# A nanobody against the helical face of a YciI family protein

The nanobody covered a largely helical surface of a YciI family protein from Planomicrobium okeanokoites. Methionines and other hydrophobic side chains lay among charged and polar ones there, with strands and loops along the border.

Target sequence: MKYLCLGYYNKEKMDALPTEEVEGIMLECQTHIKNLYSSSNVLMDVGISQEVHRLKRVNGEIQTESGMPNQLEKVIGSAFILEAENMDKAIQIASLHPTVQVKRGEQLGWEIEIFAIDSFDLKE

Starting nanobody (VHH): EVQLVESGGGLVQAGESLRLSCAASGSTISGFLIGWYRQPPGKQREGVAAIIGYDRIKYAESVKGRFAISKANAKNTVYLQMNSLRPEDTAVYYCKVWEGYEFYWGQGTQVTVSS

Modelled complex:
Amino acid sequence: MKYLCLGYYNKEKMDALPTEEVEGIMLECQTHIKNLYSSSNVLMDVGISQEVHRLKRVNGEIQTESGMPNQLEKVIGSAFILEAENMDKAIQIASLHPTVQVKRGEQLGWEIEIFAIDSFDLKE
Amino acid sequence: EVQLVESGGGLVQAGESLRLSCAASGSTISGFLIGWYRQPPGKQREGVAAIIGYDRIKYAESVKGRFAISKANAKNTVYLQMNSLRPEDTAVYYCKVWEGYEFYWGQGTQVTVSS
């Protein structure tokens, strides 16, 4: 069973950090990501840029808008896919992720959402 | 694996400008943290300029208004424009990136500013 995990942060709080503190937090993330990767359950892991492009239908036409995320308090920063037997196992595995293991993340709005993937089809 | 190669260093007179380049290979730079650091003679390496969170630019106080960091994603390259150079800017300059939960450093390029 596959699960999509989305990692979020608060942009204003992250942007306020001194560079040295950001680097220290990033080094903490390394330790925890190595623990997660050792499980061999991670199928995909991506970092996500903050610039967003939106397409929607307005008055019968496709319109494009670009800029910052709509919600700065909860910005998507990463996505990863897990293989797990069930949701309880997926939660246990995702709990190893830096987003919930790095204590400083509590003040920075870090959180993970986990979705069961109902259909998964890799196009060639 | 990301590999970084700095270029553009050299010997210049005080008040002149240099533009440093850091070309990345082996992967596309994601851009979450891209920075320039320098090591003055006999001193510890210090931060100079960084792009953090893909769009936030930060500078050391000593270089604000004189240096500008930028990147060209199409060229997989990060730049440091250094204007109004001073003898105290003499150092080996390094680029550093965060990619795939790893920090990568370049080999460094020497900048020497004579009075």

All structures and binding outcomes described here were computed, not measured. Residues are numbered sequentially along each chain, without an antibody numbering scheme, and every mutation was made in the binder. Each candidate was built from the working design, the best one so far, and compared with it.

## CDR2 and the contacts along the helices

The first candidate carried I57L, at a CDR2 position with no lasting target contact. Its predicted binding paralleled that of the starting design. Leucine made no lasting contact either, which probably explained the indifference, and I57 stayed.

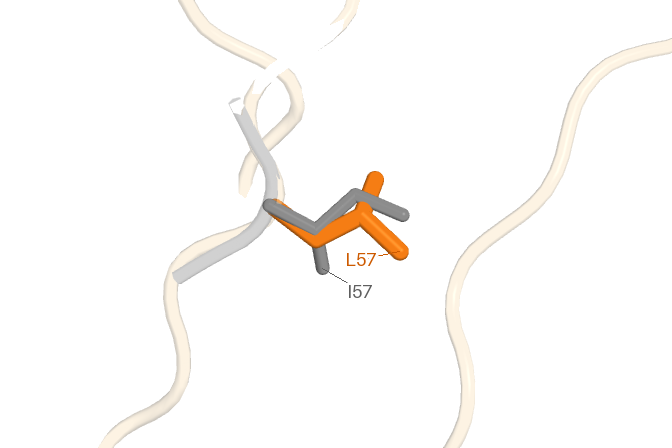
I57L, with no target residue near enough to draw; close-ups show old side chains in gray, new ones in orange and target residues in blue. In every panel, a dashed line is a polar contact in that particular model; only those that persist from model to model count as bonds in the text.

The next combined Y54S, K96F and F103W. In CDR2, Y54 had rested on target S49; in CDR3, K96 had formed a salt bridge with target E23, and F103 had lain against target E23, M26 and L27. Together the mutations made a far poorer predicted binder and were dropped. S54 hydrogen-bonded to target Q50, but F96 lost the salt bridge and W103 reached only target M26. Binder L33 and Y37 also let go of E23, so stripping this carboxylate of its partners was a likely cost.

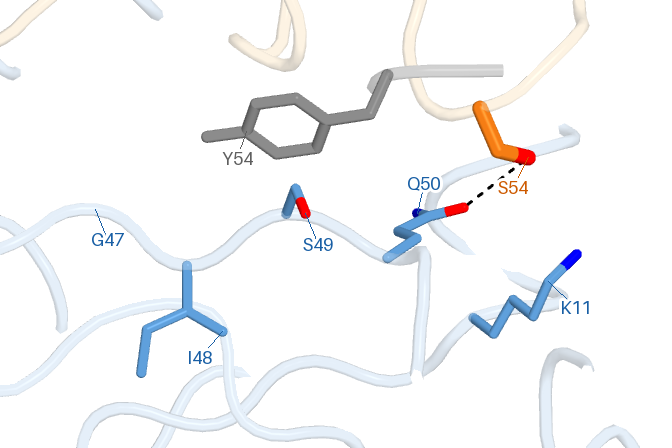
Y54S beside target K11 and G47 through Q50.

G53H, Y54L and R56Y came together in CDR2. The backbone of G53 had hydrogen-bonded to target Q50, Y54 had touched target S49, and R56 had paired with target D15 near the like charge of K11. The combination appeared to impair modelled binding and was not kept. The nanobody took a different pose, with H53 against target C29, P98 and W110, and both L54 and Y56 against target Y9. With the whole interface shifted, no single mutation could be blamed.

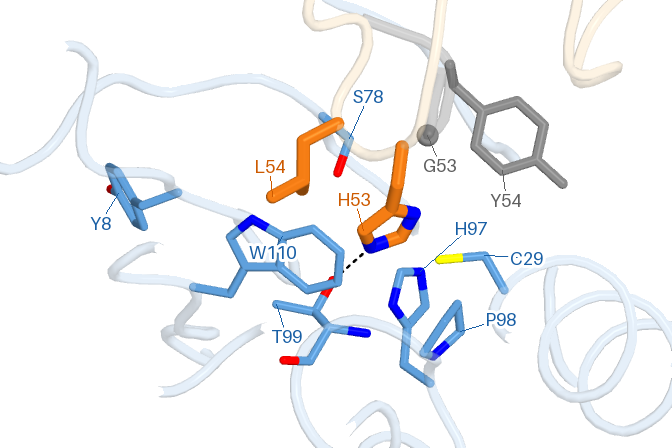
Y54L and G53H near target C29, P98, T99 and W110, with the old binder laid onto the new pose.

K58R replaced a CDR2 lysine that hydrogen-bonded to the target backbone at D15 and L17. Predicted binding was on par with the working design, which kept its lysine. Arginine held only the L17 bond, while binder Y101 gained one to target H97. Either cationic donor seemed adequate beside these carbonyls.

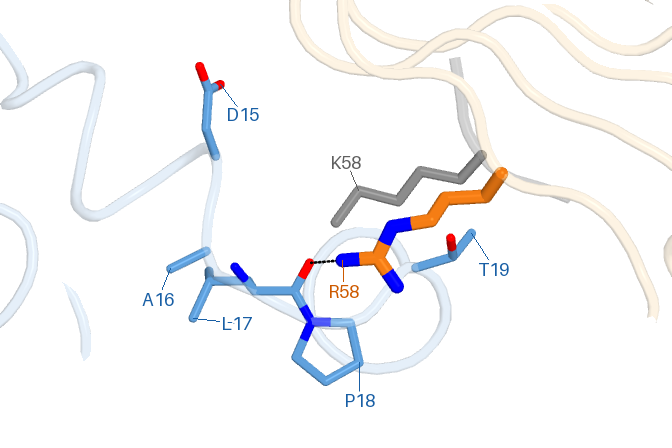
K58R beside target D15 through T19.

F103L exchanged the CDR3 ring spanning target E23, M26 and L27 for a smaller, branched side chain. The prediction marked it as probably a worse binder, and F103 stayed. Leucine merely grazed target Q30. Although binder W98 picked up target L27, this apparently did not replace the ring's broad contact with the helix.

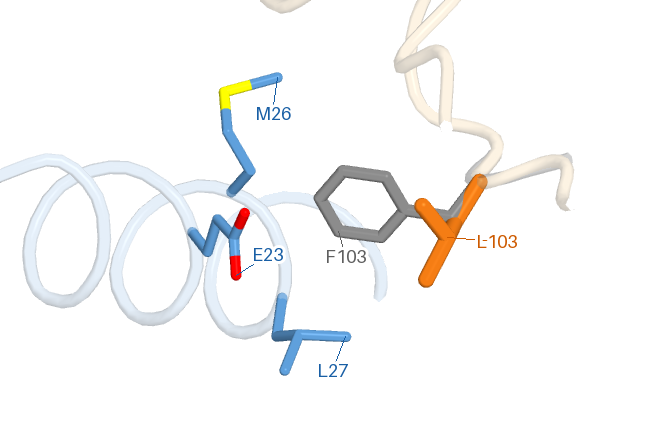
F103L opposite target E23, M26 and L27.

R56W changed only the arginine paired with target D15. It looked like a downgrade in computed binding and was set aside. Tryptophan still leaned on D15 but could form no salt bridge, suggesting that aromatic bulk was a poor substitute for a flexible cation beside this acid.

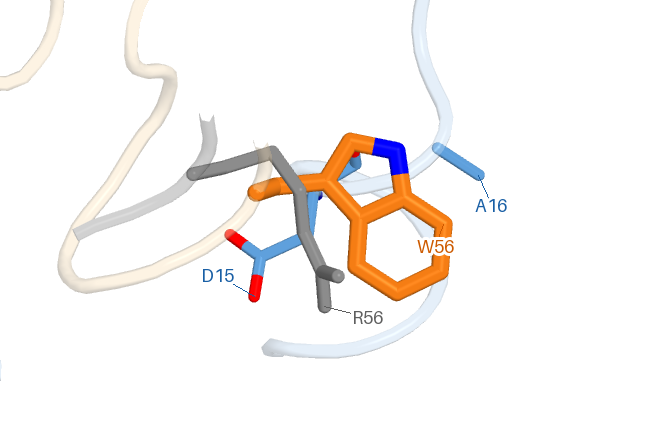
R56W beside target D15 and A16.

## CDR1 and the margins of the site

L33F was paired with E99W. L33, in CDR1, had touched target E23 and M26, whereas E99, in CDR3, had no persistent partner. This candidate outperformed the working design in predicted binding, and both mutations were carried forward. F33 kept the leucine's contacts and extended to target T19, while W99 remained unengaged. Elsewhere, binder S30 gained hydrogen bonds to target S49 and Q50, and binder R56 lost its salt bridge. Wider coverage of the helix was a plausible reason for the gain, though neither mutation was tested alone.

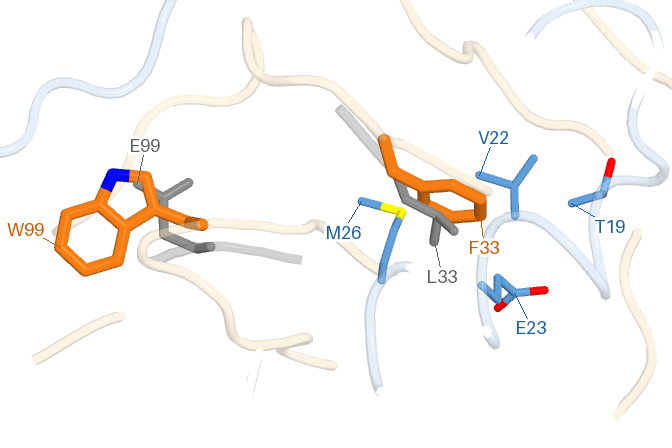
L33F and E99W, with target T19, V22, E23 and M26.

S30T, G31H and Y101W followed. S30 had bonded to target S49 and Q50, and G31 had skimmed the same loop. Y101, in CDR3, had covered target C29 and I33 and hydrogen-bonded to Q30 and H97. The mutations made an equivalent predicted binder and were not adopted. W101 added packing on target H97 and P98 and a bond to D45, and H31 met target G47, but T30 nearly lost the loop. Gains and losses may have cancelled.

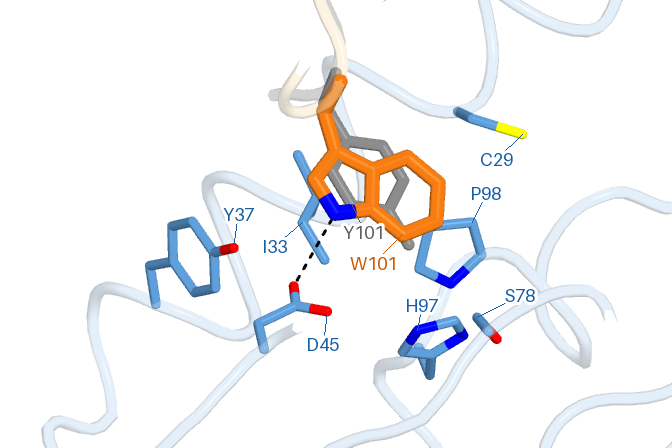
Y101W among target C29, I33, D45, H97 and P98.

R56K altered an arginine that by now rested on target D15 and hydrogen-bonded to the target backbone at M14, D15 and L17. It appeared to enhance modelled binding and joined the working design. K56 kept only the packing on D15, but binder K58 took up backbone bonds to target D15 and L17. At the loop, binder Y54 gained packing on target E51 as binder S30 lost its bonds. The slimmer cation may have preserved a favorable charge while leaving the carbonyls to K58.

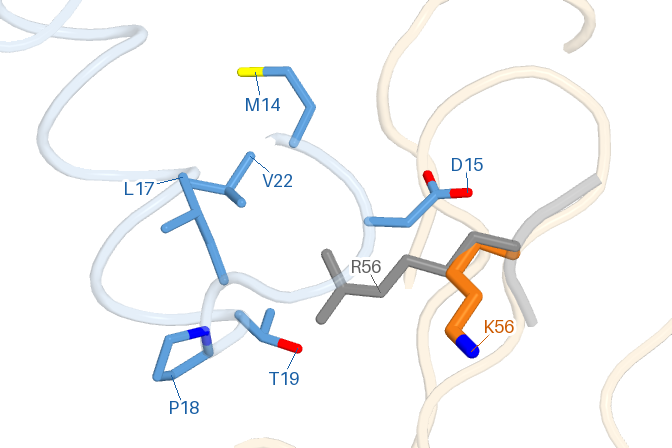
R56K near target M14, D15, L17 and T19.

## CDR3 and the center of the helical face

I52T, W98M and F103L changed three hydrophobic contacts: I52 on target V22, W98 on target M26, and F103 on target E23, M26 and L27. Predicted binding was far worse than that of the working design, which stood unchanged. The nanobody could not be placed reliably, so no new contacts could be read. Shrinking all three side chains probably removed too much nonpolar surface.

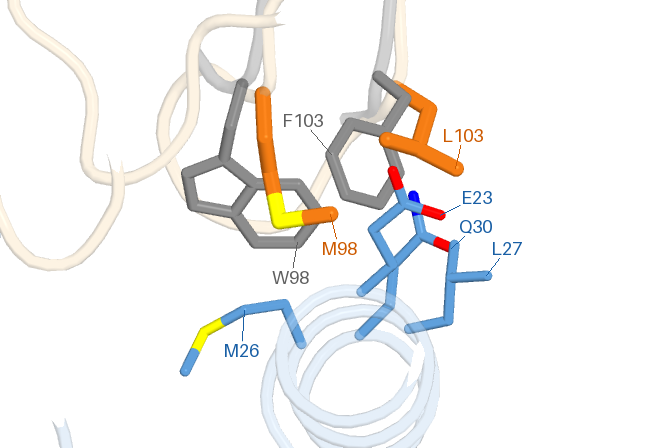
F103L and W98M, with target E23, M26, L27 and Q30.

Y54F and K96N were applied to a tyrosine lying on target Q50 and E51, hydrogen-bonded to the latter, and to the lysine paired with target E23. The computed verdict was a far worse binder, and neither mutation was kept. F54 lost the hydrogen bond but retained the packing and added target M68, while N96 found no stable partner. Both candidates lacking K96 had thus fared very badly, which implicated its salt bridge without isolating it.

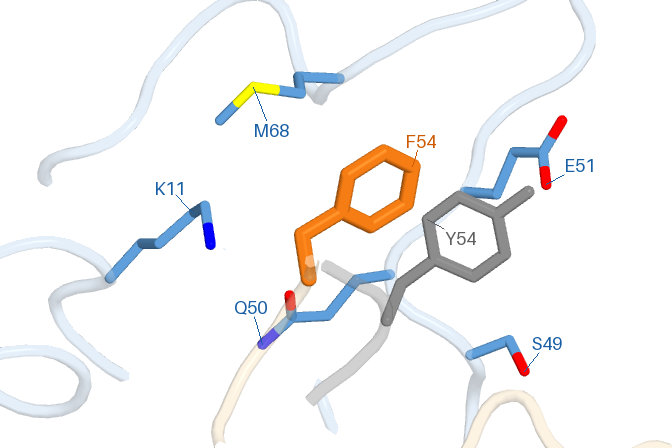
Y54F beside target Q50, E51 and M68.

Y101Q and F103L replaced two CDR3 rings. Y101 had covered target C29 and I33, with its backbone bonded to target Q30, and F103 had spanned target E23, M26 and L27. The pair looked like a large downgrade in predicted binding and was discarded. Q101 retained only I33; L103 held M26 and L27 and made a backbone bond to Q30, but left E23. The smaller side chains presumably covered the helix less completely.

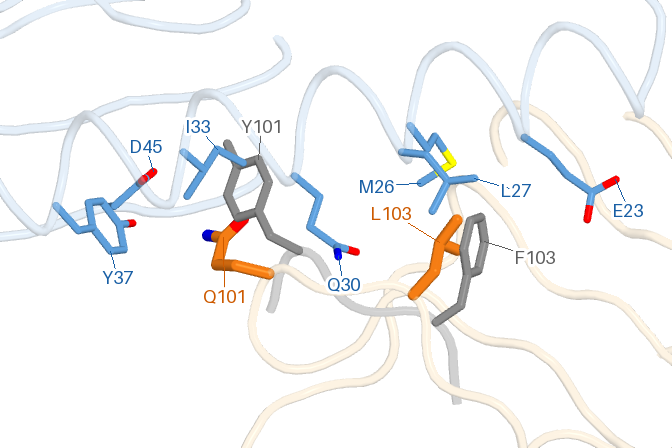
Y101Q and F103L along target E23, M26, L27, Q30 and I33.

## CDR1 and CDR2 between the helices and the target loop

Another candidate combined S30R, F32Y and G100R. S30 had only brushed target S49, F32 had nestled among target Y9, M14, V22 and M26, and G100, in CDR3, had no regular contact. Its predicted binding surpassed that of the working design, and all three mutations were carried forward. R30 formed a salt bridge with target E51, Y32 kept the phenylalanine's neighbors, and R100 stayed free. The new charge pair was the most visible explanation, but its share could not be separated from the others.

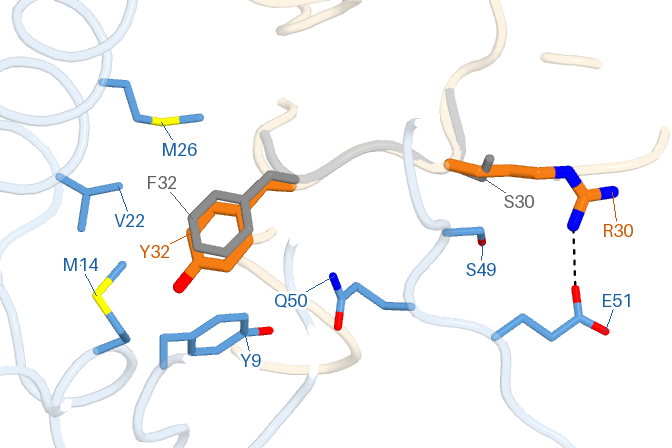
F32Y and S30R, with target Y9, M14, V22, M26 and E51.

Y32T and F103W changed the ring among target Y9, M14, V22 and M26 and the ring on target E23, M26 and L27. They made a poorer predicted binder and were dropped. T32 touched only M26, and W103 missed L27, as it had before. Threonine was probably too small for its hydrophobic patch, while tryptophan seemed to fit less well than phenylalanine despite its size.

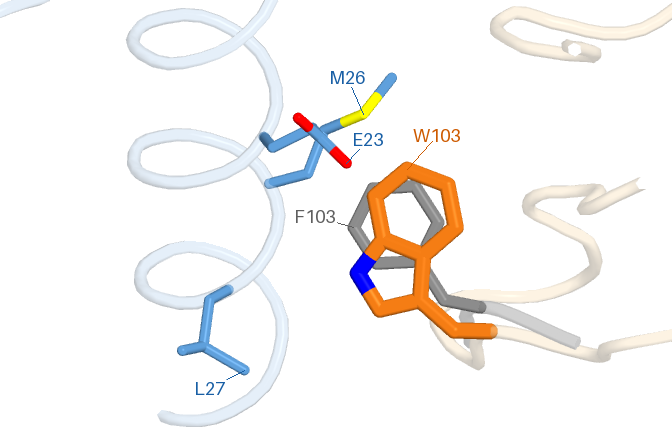
F103W against target E23, M26 and L27.

A50N enlarged a CDR2 alanine that scarcely reached target T19. It appeared to leave modelled binding unaffected, and A50 remained. Asparagine did settle against T19, but the added contact brought no evident benefit.

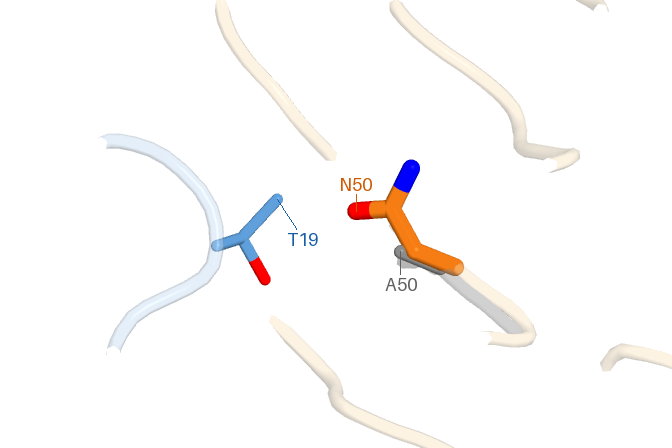
A50N beside target T19.

Y54A removed the ring then lying across target Q50, E51 and M68. Predicted binding was level with the working design, which kept the tyrosine. Alanine touched only Q50, suggesting that the ring's other contacts contributed little.

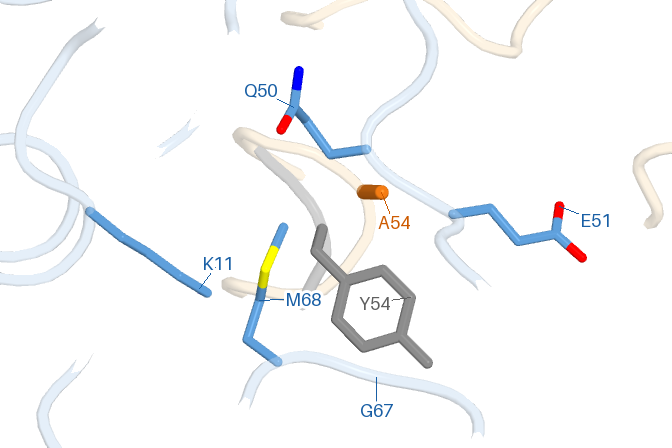
Y54A near target Q50, E51 and M68.

G53K put a long, charged side chain on a glycine in faint contact with target Q50. The prediction indicated a far worse binder, and glycine was retained. K53 pressed on target I48 and Q50 and hydrogen-bonded to the I48 backbone, while binder D55 lost its salt bridge with target K11. Making room for lysine may have displaced CDR2, at a cost the new contacts did not repay.

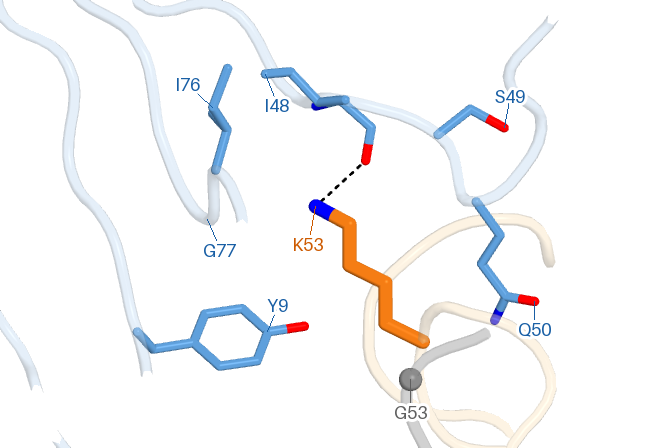
G53K among target Y9, I48, S49 and Q50.

## The interface as a whole

The best design overall carried S30R, F32Y, L33F, R56K, E99W and G100R. It was predicted to bind far better than the starting nanobody, through a confidently modelled interface.

Final sequence: EVQLVESGGGLVQAGESLRLSCAASGSTIRGYFIGWYRQPPGKQREGVAAIIGYDKIKYAESVKGRFAISKANAKNTVYLQMNSLRPEDTAVYYCKVWWRYEFYWGQGTQVTVSS

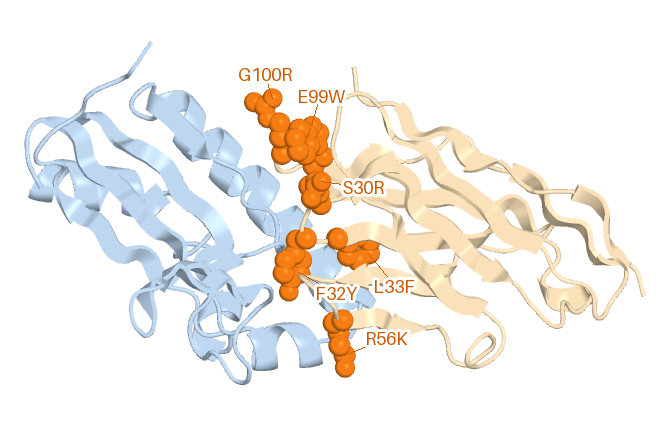
The final complex, with the target in pale blue, the binder in pale orange and side chains that differ from the start as orange spheres.

The predictions favored a binder that surrounded target M26 with aromatic rings at positions 32, 33, 98 and 103, flanked by I52 on target T19 and V22 and by Y101 on target C29 and I33. Phenylalanine suited position 103, where every candidate with leucine or tryptophan fell behind.

They also favored partners for the target's polar groups: binder K96 and Y37 for target E23, binder D55 for target K11, binder R30 for target E51, and binder E102 for target Q30. Near target D15, lysine did best at position 56, and either lysine or arginine served at 58. Positions 50, 54 and 57 tolerated the single mutations tried.

The changes to avoid, on these predictions, were a bulky residue at position 53, an aromatic one at 56, loss of the positive charge at 96, and trimming of the rings that covered the helical face.